The target was a peptidase M41 domain-containing protein from Mesangiospermae, possibly a single domain of it.

Target sequence: MWFDYATGDVISKLERLTVAYHESGHAVAGWFLEHTEPLLKVTIVPRGTAALGFAQYVPNENLLMTKEQLFDVTCMTLGGRAAEQELLGKISTGAQNDLEKVTKMTYAQVAVYGFSDKVGLLSFPQRDDAFEMTKPYSSKTGAIIDSEVREWVGKAYERTVQLIEEHKEHVAWIAELLLEKEVLHRKTWFKQGFQEEEDKASTDAKTIQDNNGSTPLEPEVLPA

Starting minibinder sequence: MRRKTPREREEELRYLLRLIRLFASRLRDAIRSGASPERVRALAEVLVEVMREFERKADEAAAA

Modelled complex:
Amino acid sequence: MWFDYATGDVISKLERLTVAYHESGHAVAGWFLEHTEPLLKVTIVPRGTAALGFAQYVPNENLLMTKEQLFDVTCMTLGGRAAEQELLGKISTGAQNDLEKVTKMTYAQVAVYGFSDKVGLLSFPQRDDAFEMTKPYSSKTGAIIDSEVREWVGKAYERTVQLIEEHKEHVAWIAELLLEKEVLHRKTWFKQGFQEEEDKASTDAKTIQDNNGSTPLEPEVLPA
Amino acid sequence: MRRKTPREREEELRYLLRLIRLFASRLRDAIRSGASPERVRALAEVLVEVMREFERKADEAAAA
Repeated sequence: MWFDYATGDVISKLERLTVAYHESGHAVAGWFLEHTEPLLKVTIVPRGTAALGFAQYVPNENLLMTKEQLFDVTCMTLGGRAAEQELLGKISTGAQNDLEKVTKMTYAQVAVYGFSDKVGLLSFPQRDDAFEMTKPYSSKTGAIIDSEVREWVGKAYERTVQLIEEHKEHVAWIAELLLEKEVLHRKTWFKQGFQEEEDKASTDAKTIQDNNGSTPLEPEVLPA
Repeated sequence: MRRKTPREREEELRYLLRLIRLFASRLRDAIRSGASPERVRALAEVLVEVMREFERKADEAAAA
């Protein structure tokens, strides 16, 4: 049983393995998906009561996103669960926060942004108050929304599993580095199988400032 | 202390055995590819840690 000096909590050795592969899944998905930004930083060092690991993302300042961009972000968010499944053969509760984000994003696409043909060009914005007695749509429409969300998340997961399988070696390699170094910055990783991966990573490190004042090293609250 | 069923104990041992095989394979591949001594040592340490956990769980199963 491992002792974690950062929080004083005892973290099992198996939990560290799981976190490393989970975070590696996010990193690989973000690197290889067309419409996502690669992660800035990944770590397996726990932070507080909710942290099993974390990734520092490029801040998303875009107010407009396409269906394709949202699909790739959904896949990247599912990357941790997919890596646990495909590389370790056993999933954990570590993806709860990721699943919550995916669910919220997908309901917005179906019920608010009008991206679902089955729901149509309608918008059912969420109310701002904390109390909701009734929904702005019928039970029949609600069932359609739920069914659409389940289907869309399922398709995204299928794509994510395929991507992780295609890049199993990259996932394993990054996970192994995380177990060795505990913290990886974007500048220190590379794609396996490319002649230019080490050269690209070295060049990126020279041209990329290590999270200067405009890009924080720690996670920050992003616009929802 | 949580009581575990014999089936849950068997599942834990099977999972740990899978991890042992995985990291043994990763260690072998790292050596064959000429990975740095630091990387080889880190993988070996992970393998040893998983094997120790397997022994501990196997001892618990035998005592149950």

All structures and outcomes described here were predicted by computation, and none was measured in an assay.

## Mutant 1: position 18

The first mutation was Arg18 to His, in the binder's first helix. The starting design had no reliable placement on the target, so the arginine had no assignable partners. The mutant ranked about level with it and was set aside. It could not be placed reliably either.

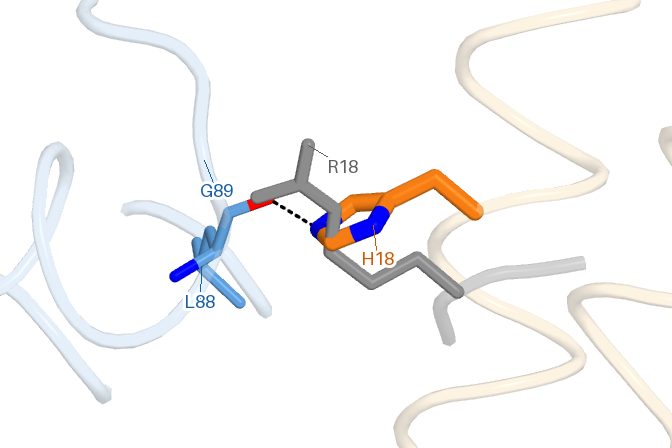
Arg18 to His near target Leu88 and Gly89, with the old side chain gray, the new one orange and target residues blue. Dashes in these pictures mark polar contacts in a single prediction; only those that persist from model to model count as bonds in the text.

## Mutant 2: position 42

Ala42, in the second helix of the still unplaced binder, was changed to Val. This mutant ranked higher and became the incumbent. It adopted a defined pose, with the valine against target Leu179 and Glu180. The larger nonpolar side chain probably filled space that alanine left empty.

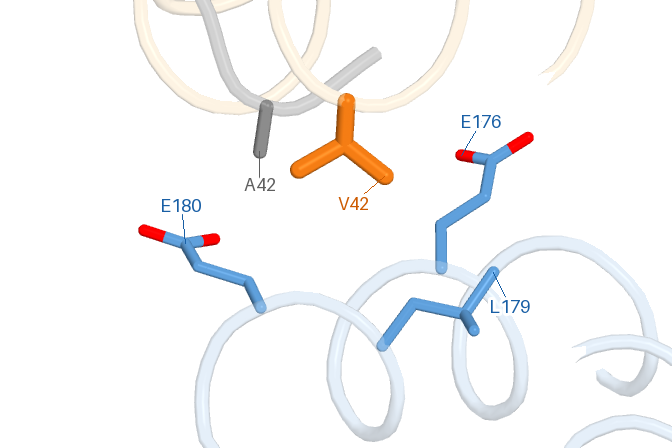
Ala42 to Val, with target Glu176, Leu179 and Glu180.

## Mutant 3: positions 22 and 39

Leu22 to Ser was combined with Arg39 to Ser. The leucine had grazed target Leu87, and the arginine had rested on target Trp173. The mutant was far less likely to bind, by the model. No dependable pose remained, perhaps because serine was too short to cover either hydrophobic partner.

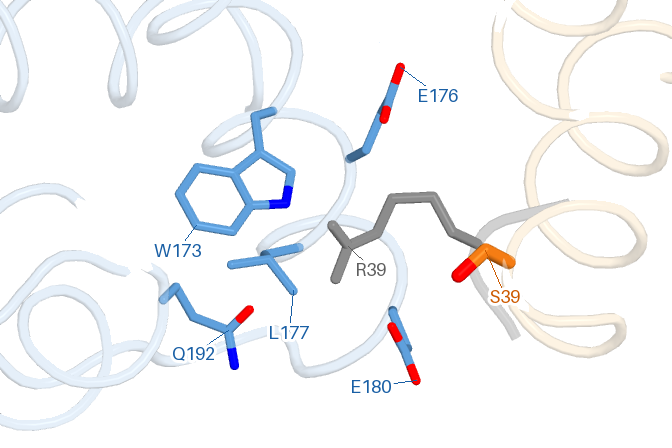
Arg39 to Ser, overlaid on the earlier design's pose, with target Trp173, Glu176, Leu177, Glu180 and Gln192.

## Mutant 4: positions 22 and 38

Leu22 to Phe was paired with Glu38 to Ser. The leucine had only brushed target Leu87, while the glutamate had lain near the like-charged target Glu180. Expected to be a much stronger binder, this mutant became the incumbent.

In a shifted pose, Phe22 lay against target Tyr21 and Leu87, and Ser38 nestled against target Glu180 and hydrogen-bonded to it, although binder Phe23 lost contact with target Leu88. Fuller hydrophobic contact and relief of charge repulsion may both have helped, but their shares could not be separated.

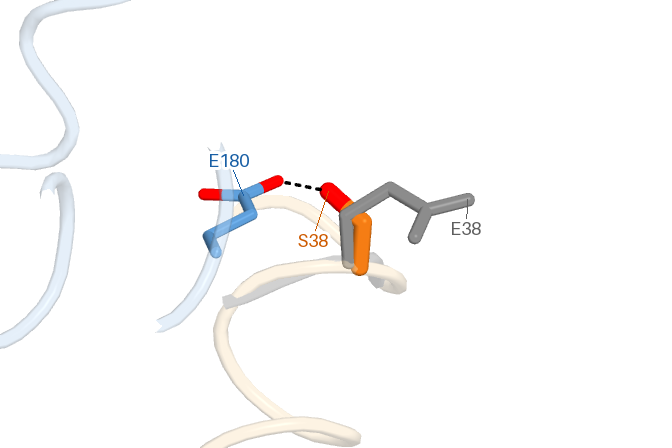
Glu38 to Ser beside target Glu180, with the old binder overlaid on the new pose.

## Mutant 5: positions 18 and 52

Arg18 to His was tried again, now with Arg52 to Glu. Arg18 had hydrogen-bonded to the backbone of target Leu88 and Gly89, whereas Arg52 had no persistent partner. The mutant ranked lower than the incumbent. His18 kept only the bond to Leu88, and Glu52 stayed unengaged. Histidine's shorter reach or the binder's reduced positive charge could have been responsible.

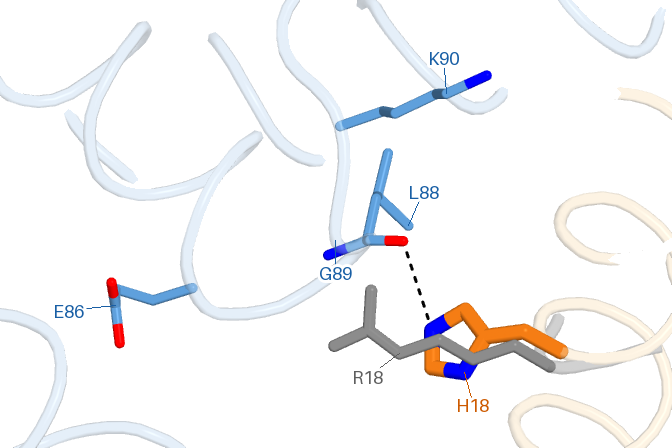
Arg18 to His, with target Glu86, Leu88, Gly89 and Lys90.

## Mutant 6: positions 26 and 38

The next mutations were Arg26 to Lys and Ser38 to Asn. The arginine had formed salt bridges with target Glu169 and Glu176 and touched target Ala172, and the serine had bonded to target Glu180. Together they were computed to be highly unfavorable, and the pose became uncertain. Lysine may have spanned the glutamates less well than arginine's broad guanidinium group, or asparagine may have been too bulky.

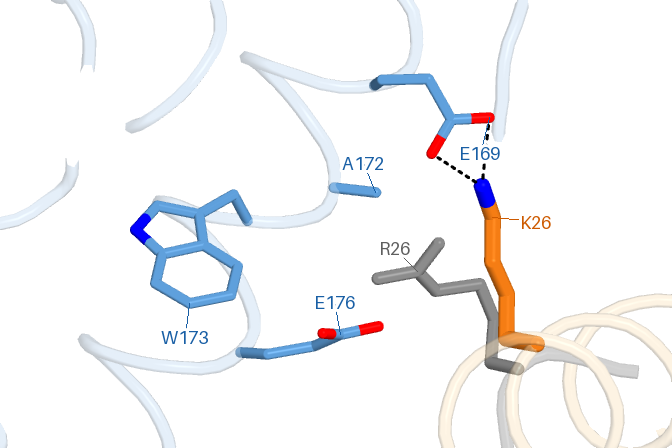
Arg26 to Lys, with target Glu169, Ala172, Trp173 and Glu176.

## Mutant 7: position 38

Ser38, the hydrogen-bond partner of target Glu180, was changed to Ile alone. The mutant ranked far lower and could not be positioned with confidence. Isoleucine put branched, nonpolar bulk where a hydroxyl had met a carboxylate. With the glutamate and asparagine results, this suggested a site suited to a small, uncharged hydrogen-bond donor.

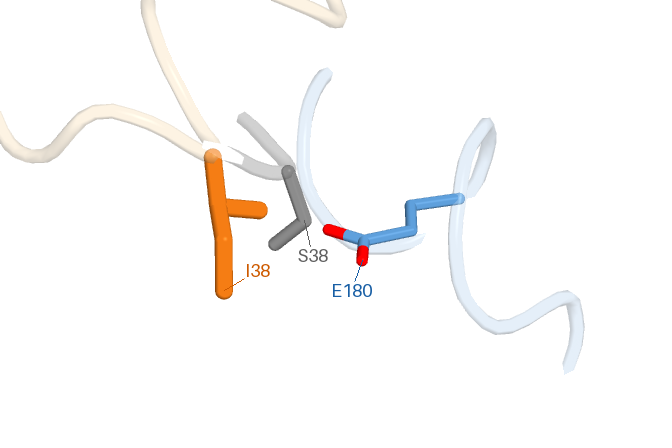
Ser38 to Ile, with target Glu180.

## Mutant 8: positions 15 and 26

Tyr15 to Ile accompanied Arg26 to Met. The tyrosine had hydrogen-bonded to the backbone of target Leu88 and leaned on target Lys90, while the arginine had bridged target Glu169 and Glu176. A much weaker binder was expected, and no reliable pose emerged. Neither new side chain could reproduce its predecessor's polar interactions, so either loss might have sufficed.

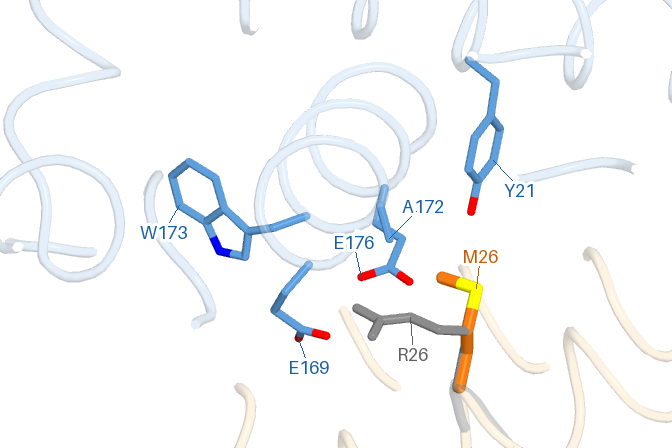
Arg26 to Met, overlaid on the earlier design's pose, with target Tyr21, Glu169, Ala172, Trp173 and Glu176.

## Mutant 9: positions 42 and 43

Val42 to Ile and Leu43 to Tyr altered neighbors in the second helix. The valine had sat against target Leu179 and Glu180, and the leucine against target Glu176. The model judged binding far less likely and found no settled pose. Both side chains had grown, possibly crowding a close fit between binder and target helices.

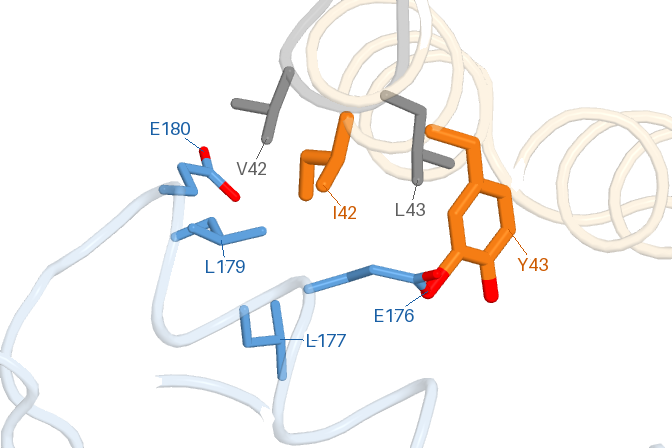
Val42 to Ile and Leu43 to Tyr, with target Glu176, Leu177, Leu179 and Glu180.

## Mutant 10: positions 26 and 56

Arg26 to Met returned alongside Arg56 to Ser. Arg26 had paired with target Glu169 and Glu176, and Arg56 had touched target Val10. This mutant ranked far below the incumbent and lacked a trustworthy pose. Every replacement of Arg26 had now coincided with a large drop, which implicated its salt bridges, although it was never mutated alone.

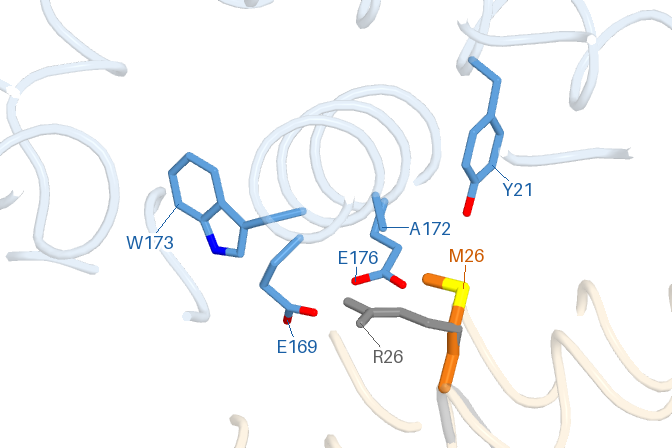
Arg26 to Met, overlaid on the earlier design's pose, with target Tyr21, Glu169, Ala172, Trp173 and Glu176.

## Mutant 11: positions 22 and 52

Phe22 to Glu was combined with Arg52 to Ala. The ring had lain against target Tyr21 and Leu87, while the arginine had made no lasting contact. The pair was computed to be strongly unfavorable. Neither new residue engaged the target, though binder Val42 gained contact with target Glu176. A carboxylate probably suited the hydrophobic patch poorly, but an indirect effect at position 52 remained possible.

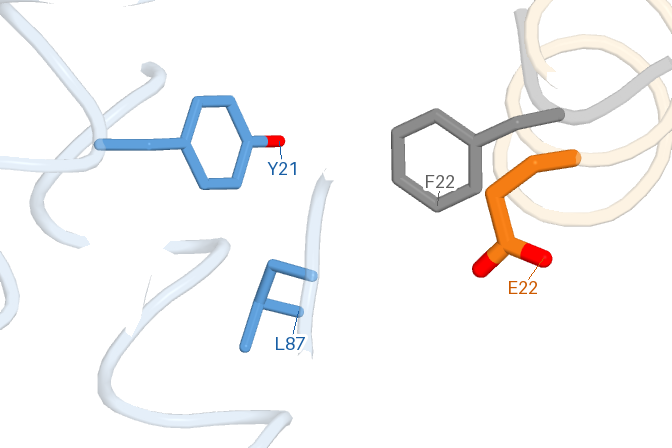
Phe22 to Glu, with target Tyr21 and Leu87.

## Mutant 12: positions 42 and 56

Val42 to Ile was retested with Arg56 to Gln. The valine had contacted target Leu179 and Glu180, and the arginine target Val10. The mutant was expected to be a weaker binder. Ile42 kept Glu180 but lost Leu179, and Gln56 made no sustained contact. Valine thus appeared to fit better than either alanine or isoleucine, although losing the Val10 contact could also explain this decline.

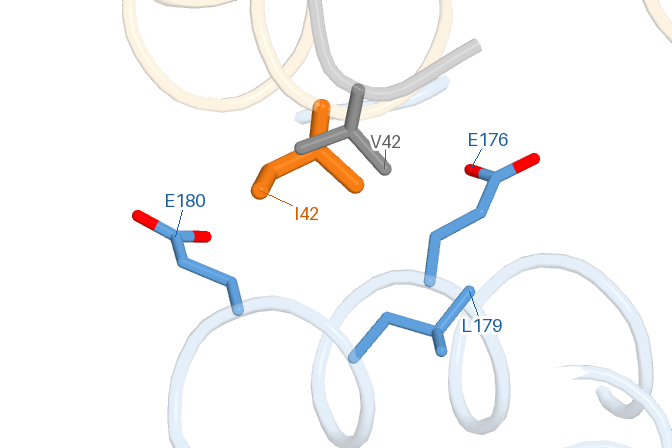
Val42 to Ile, with target Glu176, Leu179 and Glu180.

## Mutant 13: positions 18 and 22

Arg18 to Lys came with Phe22 to Trp. The arginine had bonded to the backbone of target Leu88 and Gly89, and the phenylalanine had covered target Tyr21 and Leu87. The mutant ranked lower. The pose moved, leaving Lys18 without a regular partner and Trp22 only skimming target Tyr21 and Ala172. The indole may have been too large for the site, and the lost backbone bonds may also have mattered.

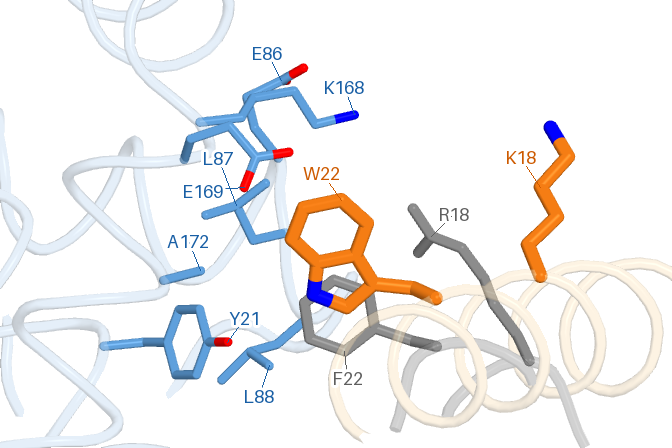
Phe22 to Trp and Arg18 to Lys, with target Tyr21, Glu86, Leu87, Leu88, Lys168, Glu169 and Ala172.

## Mutant 14: positions 16 and 19

Leu16 to Trp and Leu19 to Met both fell in the first helix. Leu16 had no stable partner, whereas Leu19 had rested against target Leu88. The mutant was more likely to bind, by the model, and became the incumbent.

Trp16 lightly touched target Leu14, and Met19 retained the Leu88 contact. As the pose shifted, binder Arg39 gained a backbone hydrogen bond with target Glu180, while binder Arg18 lost its bond to the Leu88 backbone. The new side chains' contacts explained little, so the benefit may have come from the reseating.

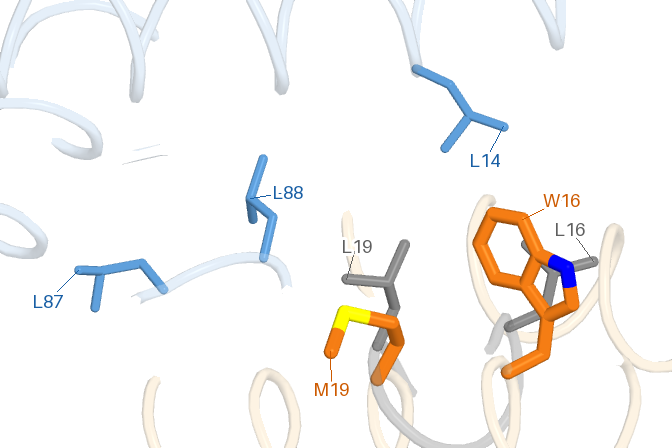
Leu19 to Met and Leu16 to Trp, with target Leu14, Leu87 and Leu88.

## Mutant 15: positions 39 and 43

Arg39 to Met was paired with Leu43 to Glu. Besides its backbone bond with target Glu180, the arginine had lain along target Trp173 and Leu177 and formed a salt bridge with target Glu176, which the leucine also touched. The mutant ranked far lower, and its placement became unreliable. Removing a positive charge and adding a negative one beside Glu176 probably turned attraction into repulsion.

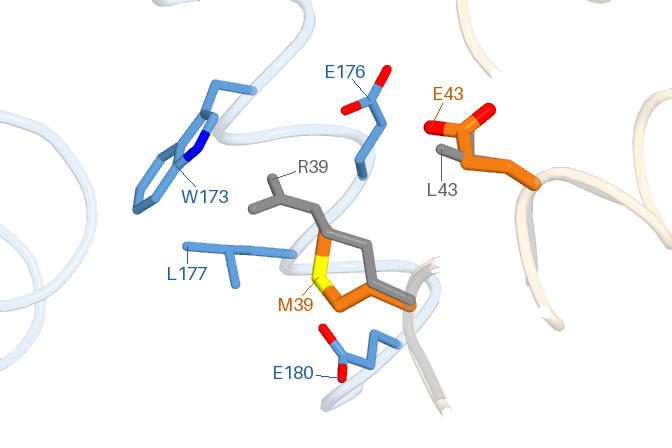
Arg39 to Met and Leu43 to Glu, overlaid on the earlier design's pose, with target Trp173, Glu176, Leu177 and Glu180.

## The resulting design and its interface

Mutant 14 was the best overall, carrying Leu16 to Trp, Leu19 to Met, Leu22 to Phe, Glu38 to Ser and Ala42 to Val. It ranked far above the start and had a confidently predicted interface.

Final sequence: MRRKTPREREEELRYWLRMIRFFASRLRDAIRSGASPSRVRVLAEVLVEVMREFERKADEAAAA

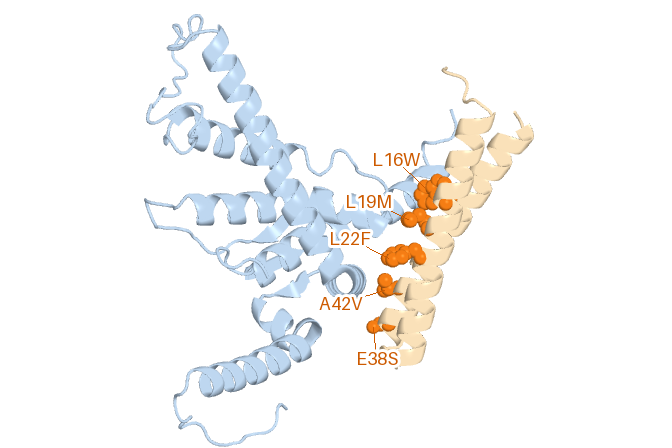
The final complex, with the target pale blue, the binder pale orange and side chains that differ from the start shown as orange spheres.

Along the target's acidic helix, the predictions favored arginine at binder position 26, bridging Glu169 and Glu176, and at 39, reaching Glu176 across Trp173 and Leu177. Target Glu180 was best met by small hydroxyl side chains, binder Ser38 and the loop residue Ser36. Modest aliphatic residues, binder Val42 and Leu43, completed this face.

On the target's hydrophobic patch of Leu17, Tyr21, Leu87 and Leu88, the favored design placed nonpolar Met19, Phe22, Phe23 and Val46, with its Tyr15 bonded to the Leu88 backbone. Binder Glu49 formed a salt bridge with target Lys13, and binder Glu53 touched target Leu14, though neither position was varied.

Since most mutations came in pairs, the clearest single lessons were valine over alanine at 42 and serine over isoleucine at 38. More tentatively, the predictions argued against acidic residues facing target Glu176 or Glu180, replacement of binder Arg26, Arg39 or Tyr15, polar or oversized residues at binder position 22, and extra bulk at binder positions 38, 42 and 43.